The target, an IS110 family transposase from Eggerthellaceae: MNKVDIAPFEVFCGIDVGKTSNHIVALDRYDDKPLINRKVPQEEAEIRAALEEAGDFGLALVIVDQFGAFGRLVVGVAKSMDIPVAHMSPRRFRQVAETYGEDKFDEKDAYILADASRTTPRNIEFVGNRAESMAEIKVLSSRRDDIVEE

The starting design, an 84-residue minibinder: LYYEVDVDDVILSDGKLFVFAYVYEIDPDDPDGEDTPYYPMAFVYDVTDPKAPKFLGALRVTLEIMARAGEKEVLEAILEALNQ

Folding the sequences together gives this model.
Amino acid sequence: MNKVDIAPFEVFCGIDVGKTSNHIVALDRYDDKPLINRKVPQEEAEIRAALEEAGDFGLALVIVDQFGAFGRLVVGVAKSMDIPVAHMSPRRFRQVAETYGEDKFDEKDAYILADASRTTPRNIEFVGNRAESMAEIKVLSSRRDDIVEE
Amino acid sequence: LYYEVDVDDVILSDGKLFVFAYVYEIDPDDPDGEDTPYYPMAFVYDVTDPKAPKFLGALRVTLEIMARAGEKEVLEAILEALNQ
């Protein structure tokens, strides 16, 4: 099984990464009402404070759908706190989001990340083992011959 | 099979352009399948002459590497791997 085992986790933190801030929705296993639902500036201290609050409710898992220039801070902070990080591919997120209706509101994407992960763990994959990430860069180019695009 | 691509980040460093992306292997008979495989990848171009970019290669990376893509150490390791 190459997907996340969510059985240990009690708090599911969906993080919608943005340019100036992140939106964080923390859900427990069962309730629809979030434990945390707020916008957090792209600042290490603010991100750390929010994740500490999530950890006070139980063992937390952080879920993101992109890294990019703006997601690296939140992921880096989570990893520095030994909070596991999982990823939902952007394509998978778009498919799942269709089941949540068409309403637009600030926390929707973060809520979807948290809720879809706690209900259907095959949607997500752990972000690596921190200790061996550089060793995993090894040449994998043998699989690239039909993927090249300019 | 055919491929779709979602770009995660584009980084310019020392005359090299790094495109970090998710590449999806789409089965045309089941394009919305829940088990569609995807691969994080880095595509690298030499853009020392911006009018004449040269593709240097591509390699699979990990989600951890995607999360660290902005770090100089990661970019240098990618370049080293492409030169082998």

The site had three parts. Binder strands 1 to 3 and their loops met target H87, P90 and the basic R91, R94 and R122. Binder helix 1 lay between target F67 and the stretch from V127 to I137, while strand 4 approached target L140. No experiment underlies the structures or binding outcomes described here; all are computed predictions.

The first variant combined E34P, G57M and A58V, and it scored above the starting design, becoming the baseline. Binder A58 had only grazed target R144, whereas V58 packed against target L140 and S141 and formed backbone hydrogen bonds with both. Binder M57 reached target S142, where glycine had lacked a steady partner, and P34 gave up a salt bridge to target R122. Pairing between the two strands probably explains the gain, though no substitution was tested alone.

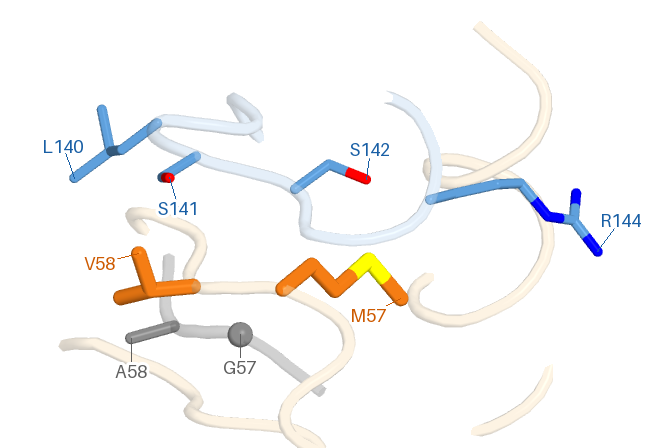
Binder A58V and G57M beside target L140, S141, S142 and R144, with old side chains gray, new ones orange and target residues blue. In every panel, a dashed line is a polar contact in that particular model; the text goes by what most predictions agree on, which may be fewer bonds.

L63I, E64S and R68K together underperformed the baseline in silico. Binder I63 kept leucine's contacts, but S64 traded glutamate's broad packing along target V127 to R130 and S133 for a hydrogen bond to the G128 backbone. Serine may have been too short to cover that loop.

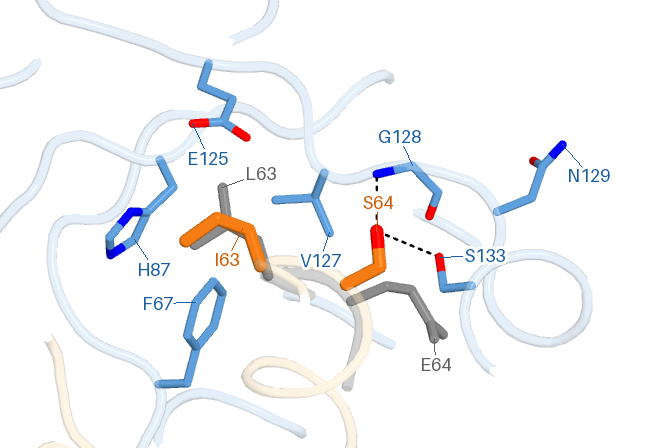
Binder E64S and L63I near target F67, H87, V127, G128 and S133.

D8N alone was predicted to impair binding. Binder D8 had rested against target F67 and hydrogen-bonded to the backbone of F67 and G68, while asparagine hardly reached either. A carboxylate generally accepts bonds from backbone amides more strongly, which may have mattered in this design.

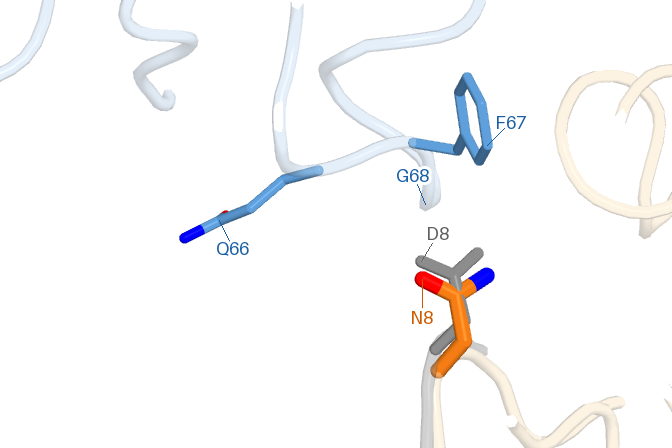
Binder D8N beside target Q66, F67 and G68.

L59A outperformed the baseline in silico and was carried forward. Binder L59 had packed against target V139, and alanine only skimmed that strand, while binder A81 gained contact with target I137. Removing bulk perhaps let helix 2 settle closer, although the local contacts do not explain the gain.

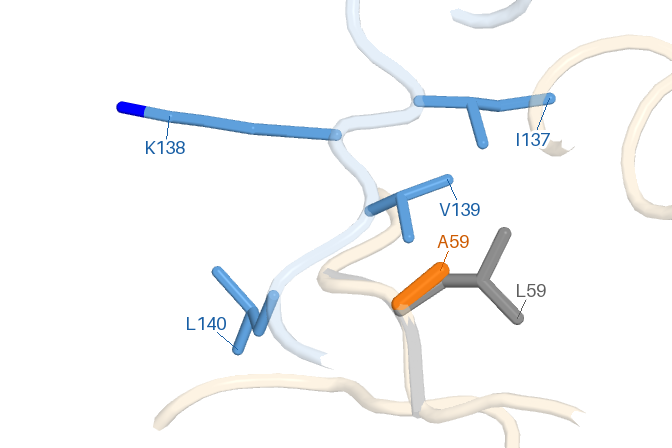
Binder L59A along target I137, K138, V139 and L140.

On this new baseline, D8N scored far below its parent. The backbone bonds to target F67 and G68 again disappeared, and binder Y38 lost contact with target E125. Why the penalty was larger is unclear.

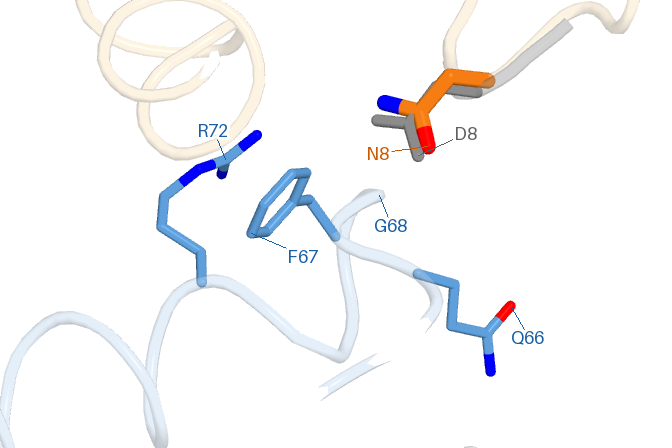
Binder D8N with target Q66, F67, G68 and R72.

The variant carrying M41Q, L63F and E64L was predicted to bind worse. Binder Q41 largely lost methionine's contact with target L140, and L64 reached target K79 but left V127 to N129. Binder F63 kept the same partners as leucine, so thinner coverage of the target's strand and loop is a plausible cause.

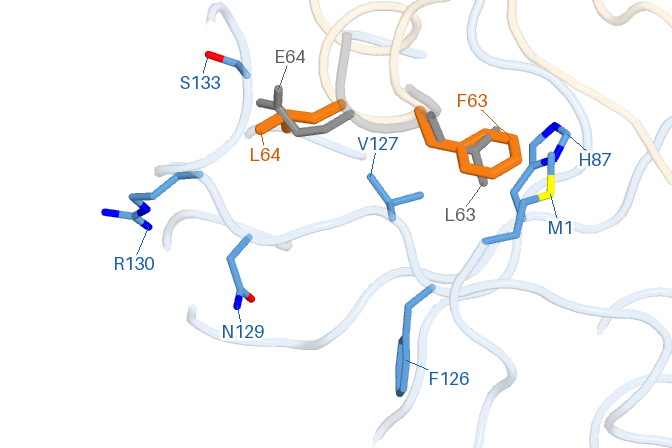
Binder E64L and L63F near target H87, V127, N129, R130 and S133.

With I11F, L63Q and E71R, the design scored far below the baseline. Binder positions 11 and 71 made little or no contact before or after. Binder Q63 gained a hydrogen bond to target H87 as binder Y22 and Y38 lost theirs, suggesting that a polar newcomer disturbed the arrangement around the histidine.

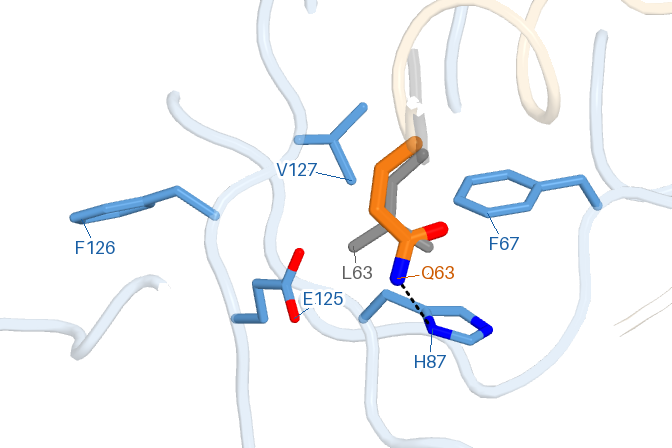
Binder L63Q among target F67, H87, E125 and V127.

M57D, V58F and L63F were predicted to impair binding severely. Binder D57 lost methionine's packing against target S142, and F58 touched target R143 but no longer formed backbone bonds with L140 and S141. Since binder F63 retained its neighbours, disrupted strand pairing seems the likelier cause.

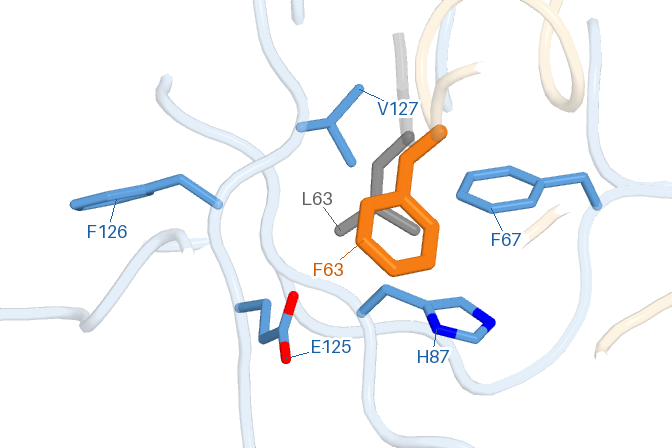
Binder L63F among target F67, H87, F126 and V127.

E4K, D9N and A67V scored about level with the baseline and were not kept. Binder K4 put a like charge beside target R91 in place of a salt bridge, and N9 lost the bridge to target R72. In possible compensation, binder V67 extended its packing from target F67 to R72 and V75, while binder D32 and E71 picked up the two arginines.

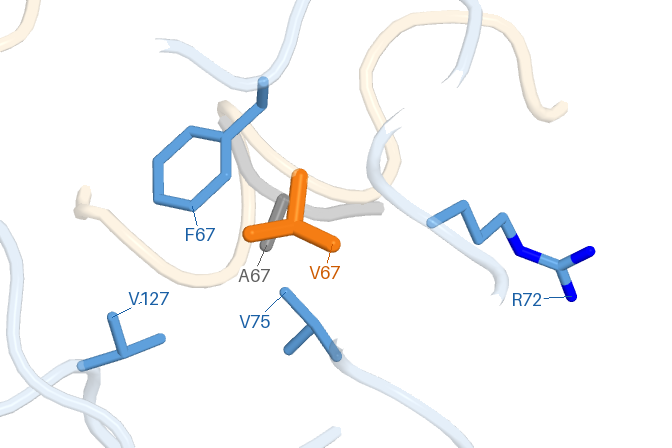
Binder A67V facing target F67, R72, V75 and V127.

The combination of D6E, F55Y and R68F was predicted to improve binding and became the baseline. Binder R68 had sat against the like-charged target R130, whereas F68 spread across target R72, V75, G76, K79 and R130. An aromatic ring can lie on the aliphatic stems of basic residues without repelling them. Binder Y55 added hydrogen bonds to target S141 that phenylalanine could not make, and E6 preserved the salt bridge to target R94. Either aromatic substitution could account for the gain, but the three were not separated.

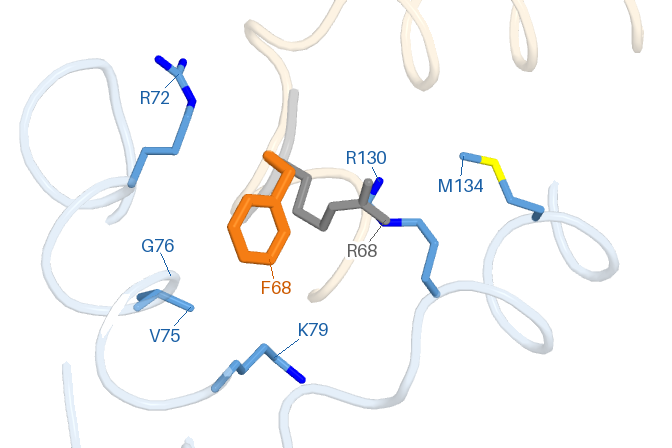
Binder R68F among target R72, V75, G76, K79 and R130.

Y55D, M66F and E73K underperformed in silico. Binder D55 lost tyrosine's bonds to target S141, and K73 gave up both a salt bridge to target R130 and packing against M134. Either loss could have contributed, while binder F66 still met target F67.

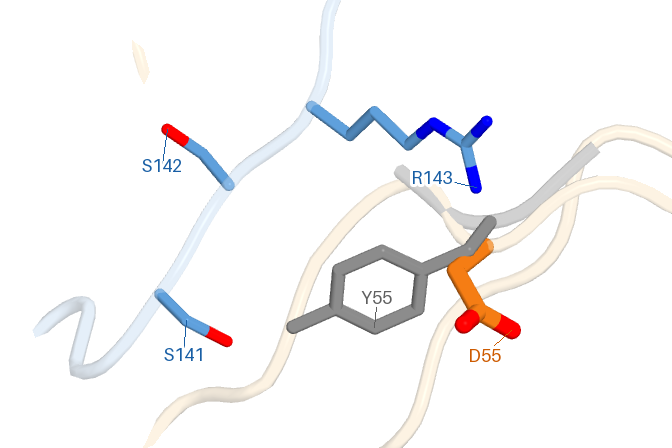
Binder Y55D beside target S141, S142 and R143.

A variant with I26V, R60Q and L63N scored below the baseline. The shorter binder V26 drew back from target R91, while Q60 and N63 kept their predecessors' partners. The contacts explain little here, though placing an amide against target F67 and V127 may have carried a desolvation cost.

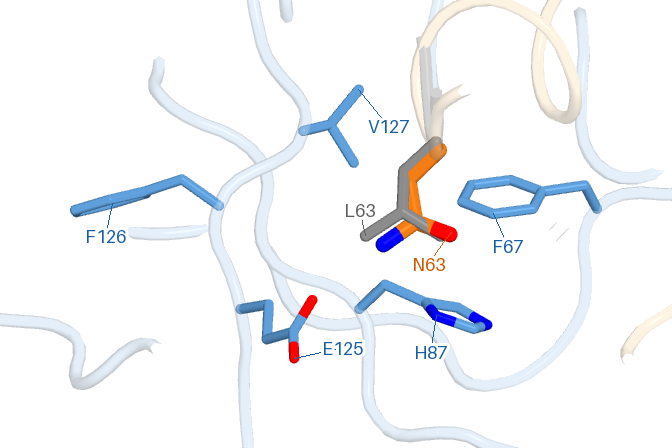
Binder L63N among target F67, H87 and V127.

D8N, tried on the current baseline, left predicted binding about unchanged and was not adopted. Asparagine again slipped away from target F67 and G68. Here, however, binder D8 had hydrogen-bonded only to the target G68 backbone, so its value may have depended on the rest of the interface.

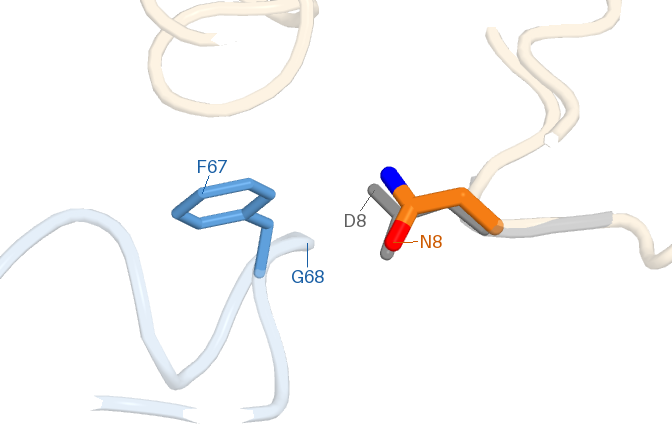
Binder D8N next to target F67 and G68.

E6D, Y55L and T62I gave a design predicted to bind far worse. Binder D6 kept the contacts with target P90 and R94. Binder L55 and I62, lacking hydroxyls, lost the hydrogen bonds to target S141 and S133 respectively, which makes them the more likely causes.

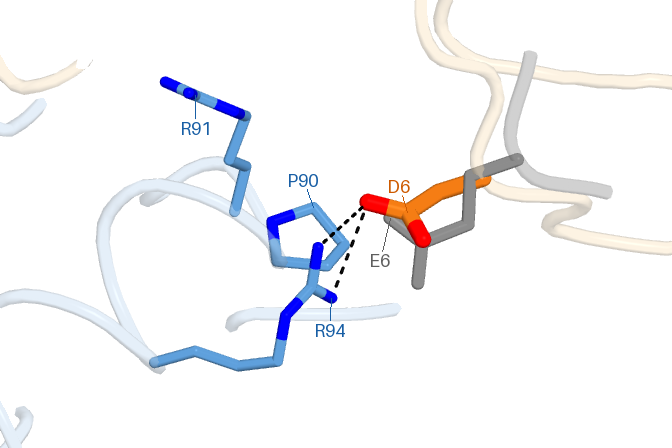
Binder E6D near target P90, R91 and R94.

I26L alone scored on a par with the baseline, which stayed in place. Both isomers packed against target R91, suggesting that the exact branching mattered little.

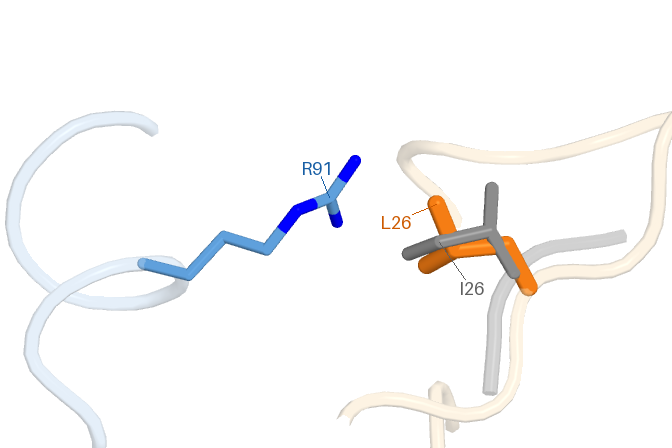
Binder I26L against target R91.

Together, I26K, T62S and L82Q were predicted to impair binding. Binder K26 replaced packing against target R91 with a nearby positive charge, a probable source of repulsion. Binder S62 kept the bond to target S133 but lost contact with E136, and Q82 newly reached target R144.

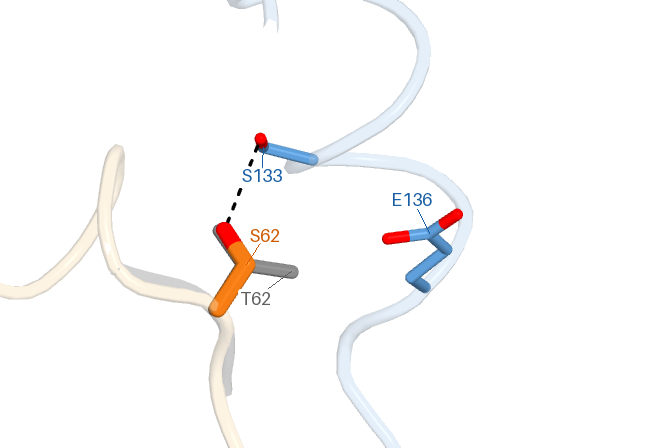
Binder T62S beside target S133 and E136.

I11Q, M57K and A67M underperformed by a wide margin in silico. Binder Q11 only brushed target R72, and M67 added packing against target V75 and K79. Binder K57, however, lost methionine's hold on target V139 and S142, and Y55 lost its bond to the target S141 backbone, again suggesting a disturbed strand interface.

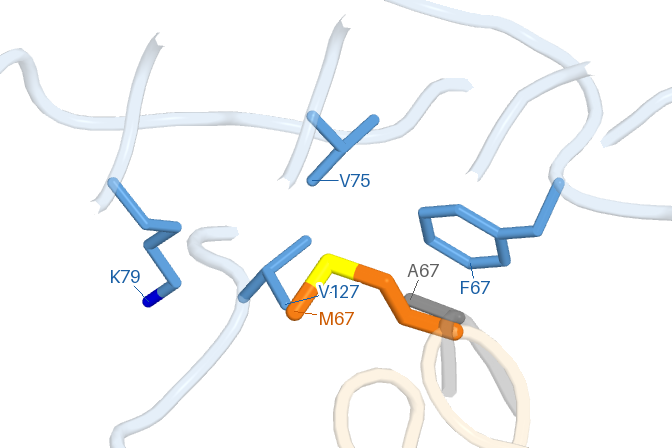
Binder A67M facing target F67, V75, K79 and V127.

The best design carried D6E, E34P, F55Y, G57M, A58V, L59A and R68F. It scored far above the start, and its interface was modelled with confidence.

Its sequence: LYYEVEVDDVILSDGKLFVFAYVYEIDPDDPDGPDTPYYPMAFVYDVTDPKAPKYLMVARVTLEIMAFAGEKEVLEAILEALNQ

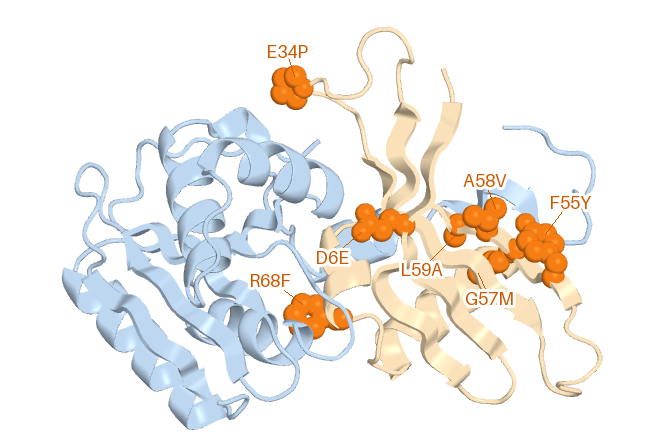
The whole final complex, with the target pale blue, the binder pale orange and side chains that differ from the start as orange spheres.

Against this target, the predictions favored a binder strand that paired with target K138 to R143 through the backbone of positions 56, 58 and 60. That strand did best with tyrosine at 55, methionine at 57, valine at 58 and a small residue at 59. In binder helix 1, they favored leucine at 63 against target F67, H87 and V127, glutamate at 64 near target K79 and R130, and an aromatic ring at 68 over target V75. Binder Y22 and Y38 hydrogen-bonded to target H87, T62 did so to target S133, and isoleucine or leucine at 26 covered target R91. Binder acids at 4, 6, 35 and 73 complemented the target's arginines, and aspartate was the safer choice at 8.

The predictions disfavored charge at binder 55 or 57, bulk at 58, polar residues at 63, and lysine at 26 or 73. Those cautions came from variants with several substitutions, so they are less certain than the isolated gain from L59A.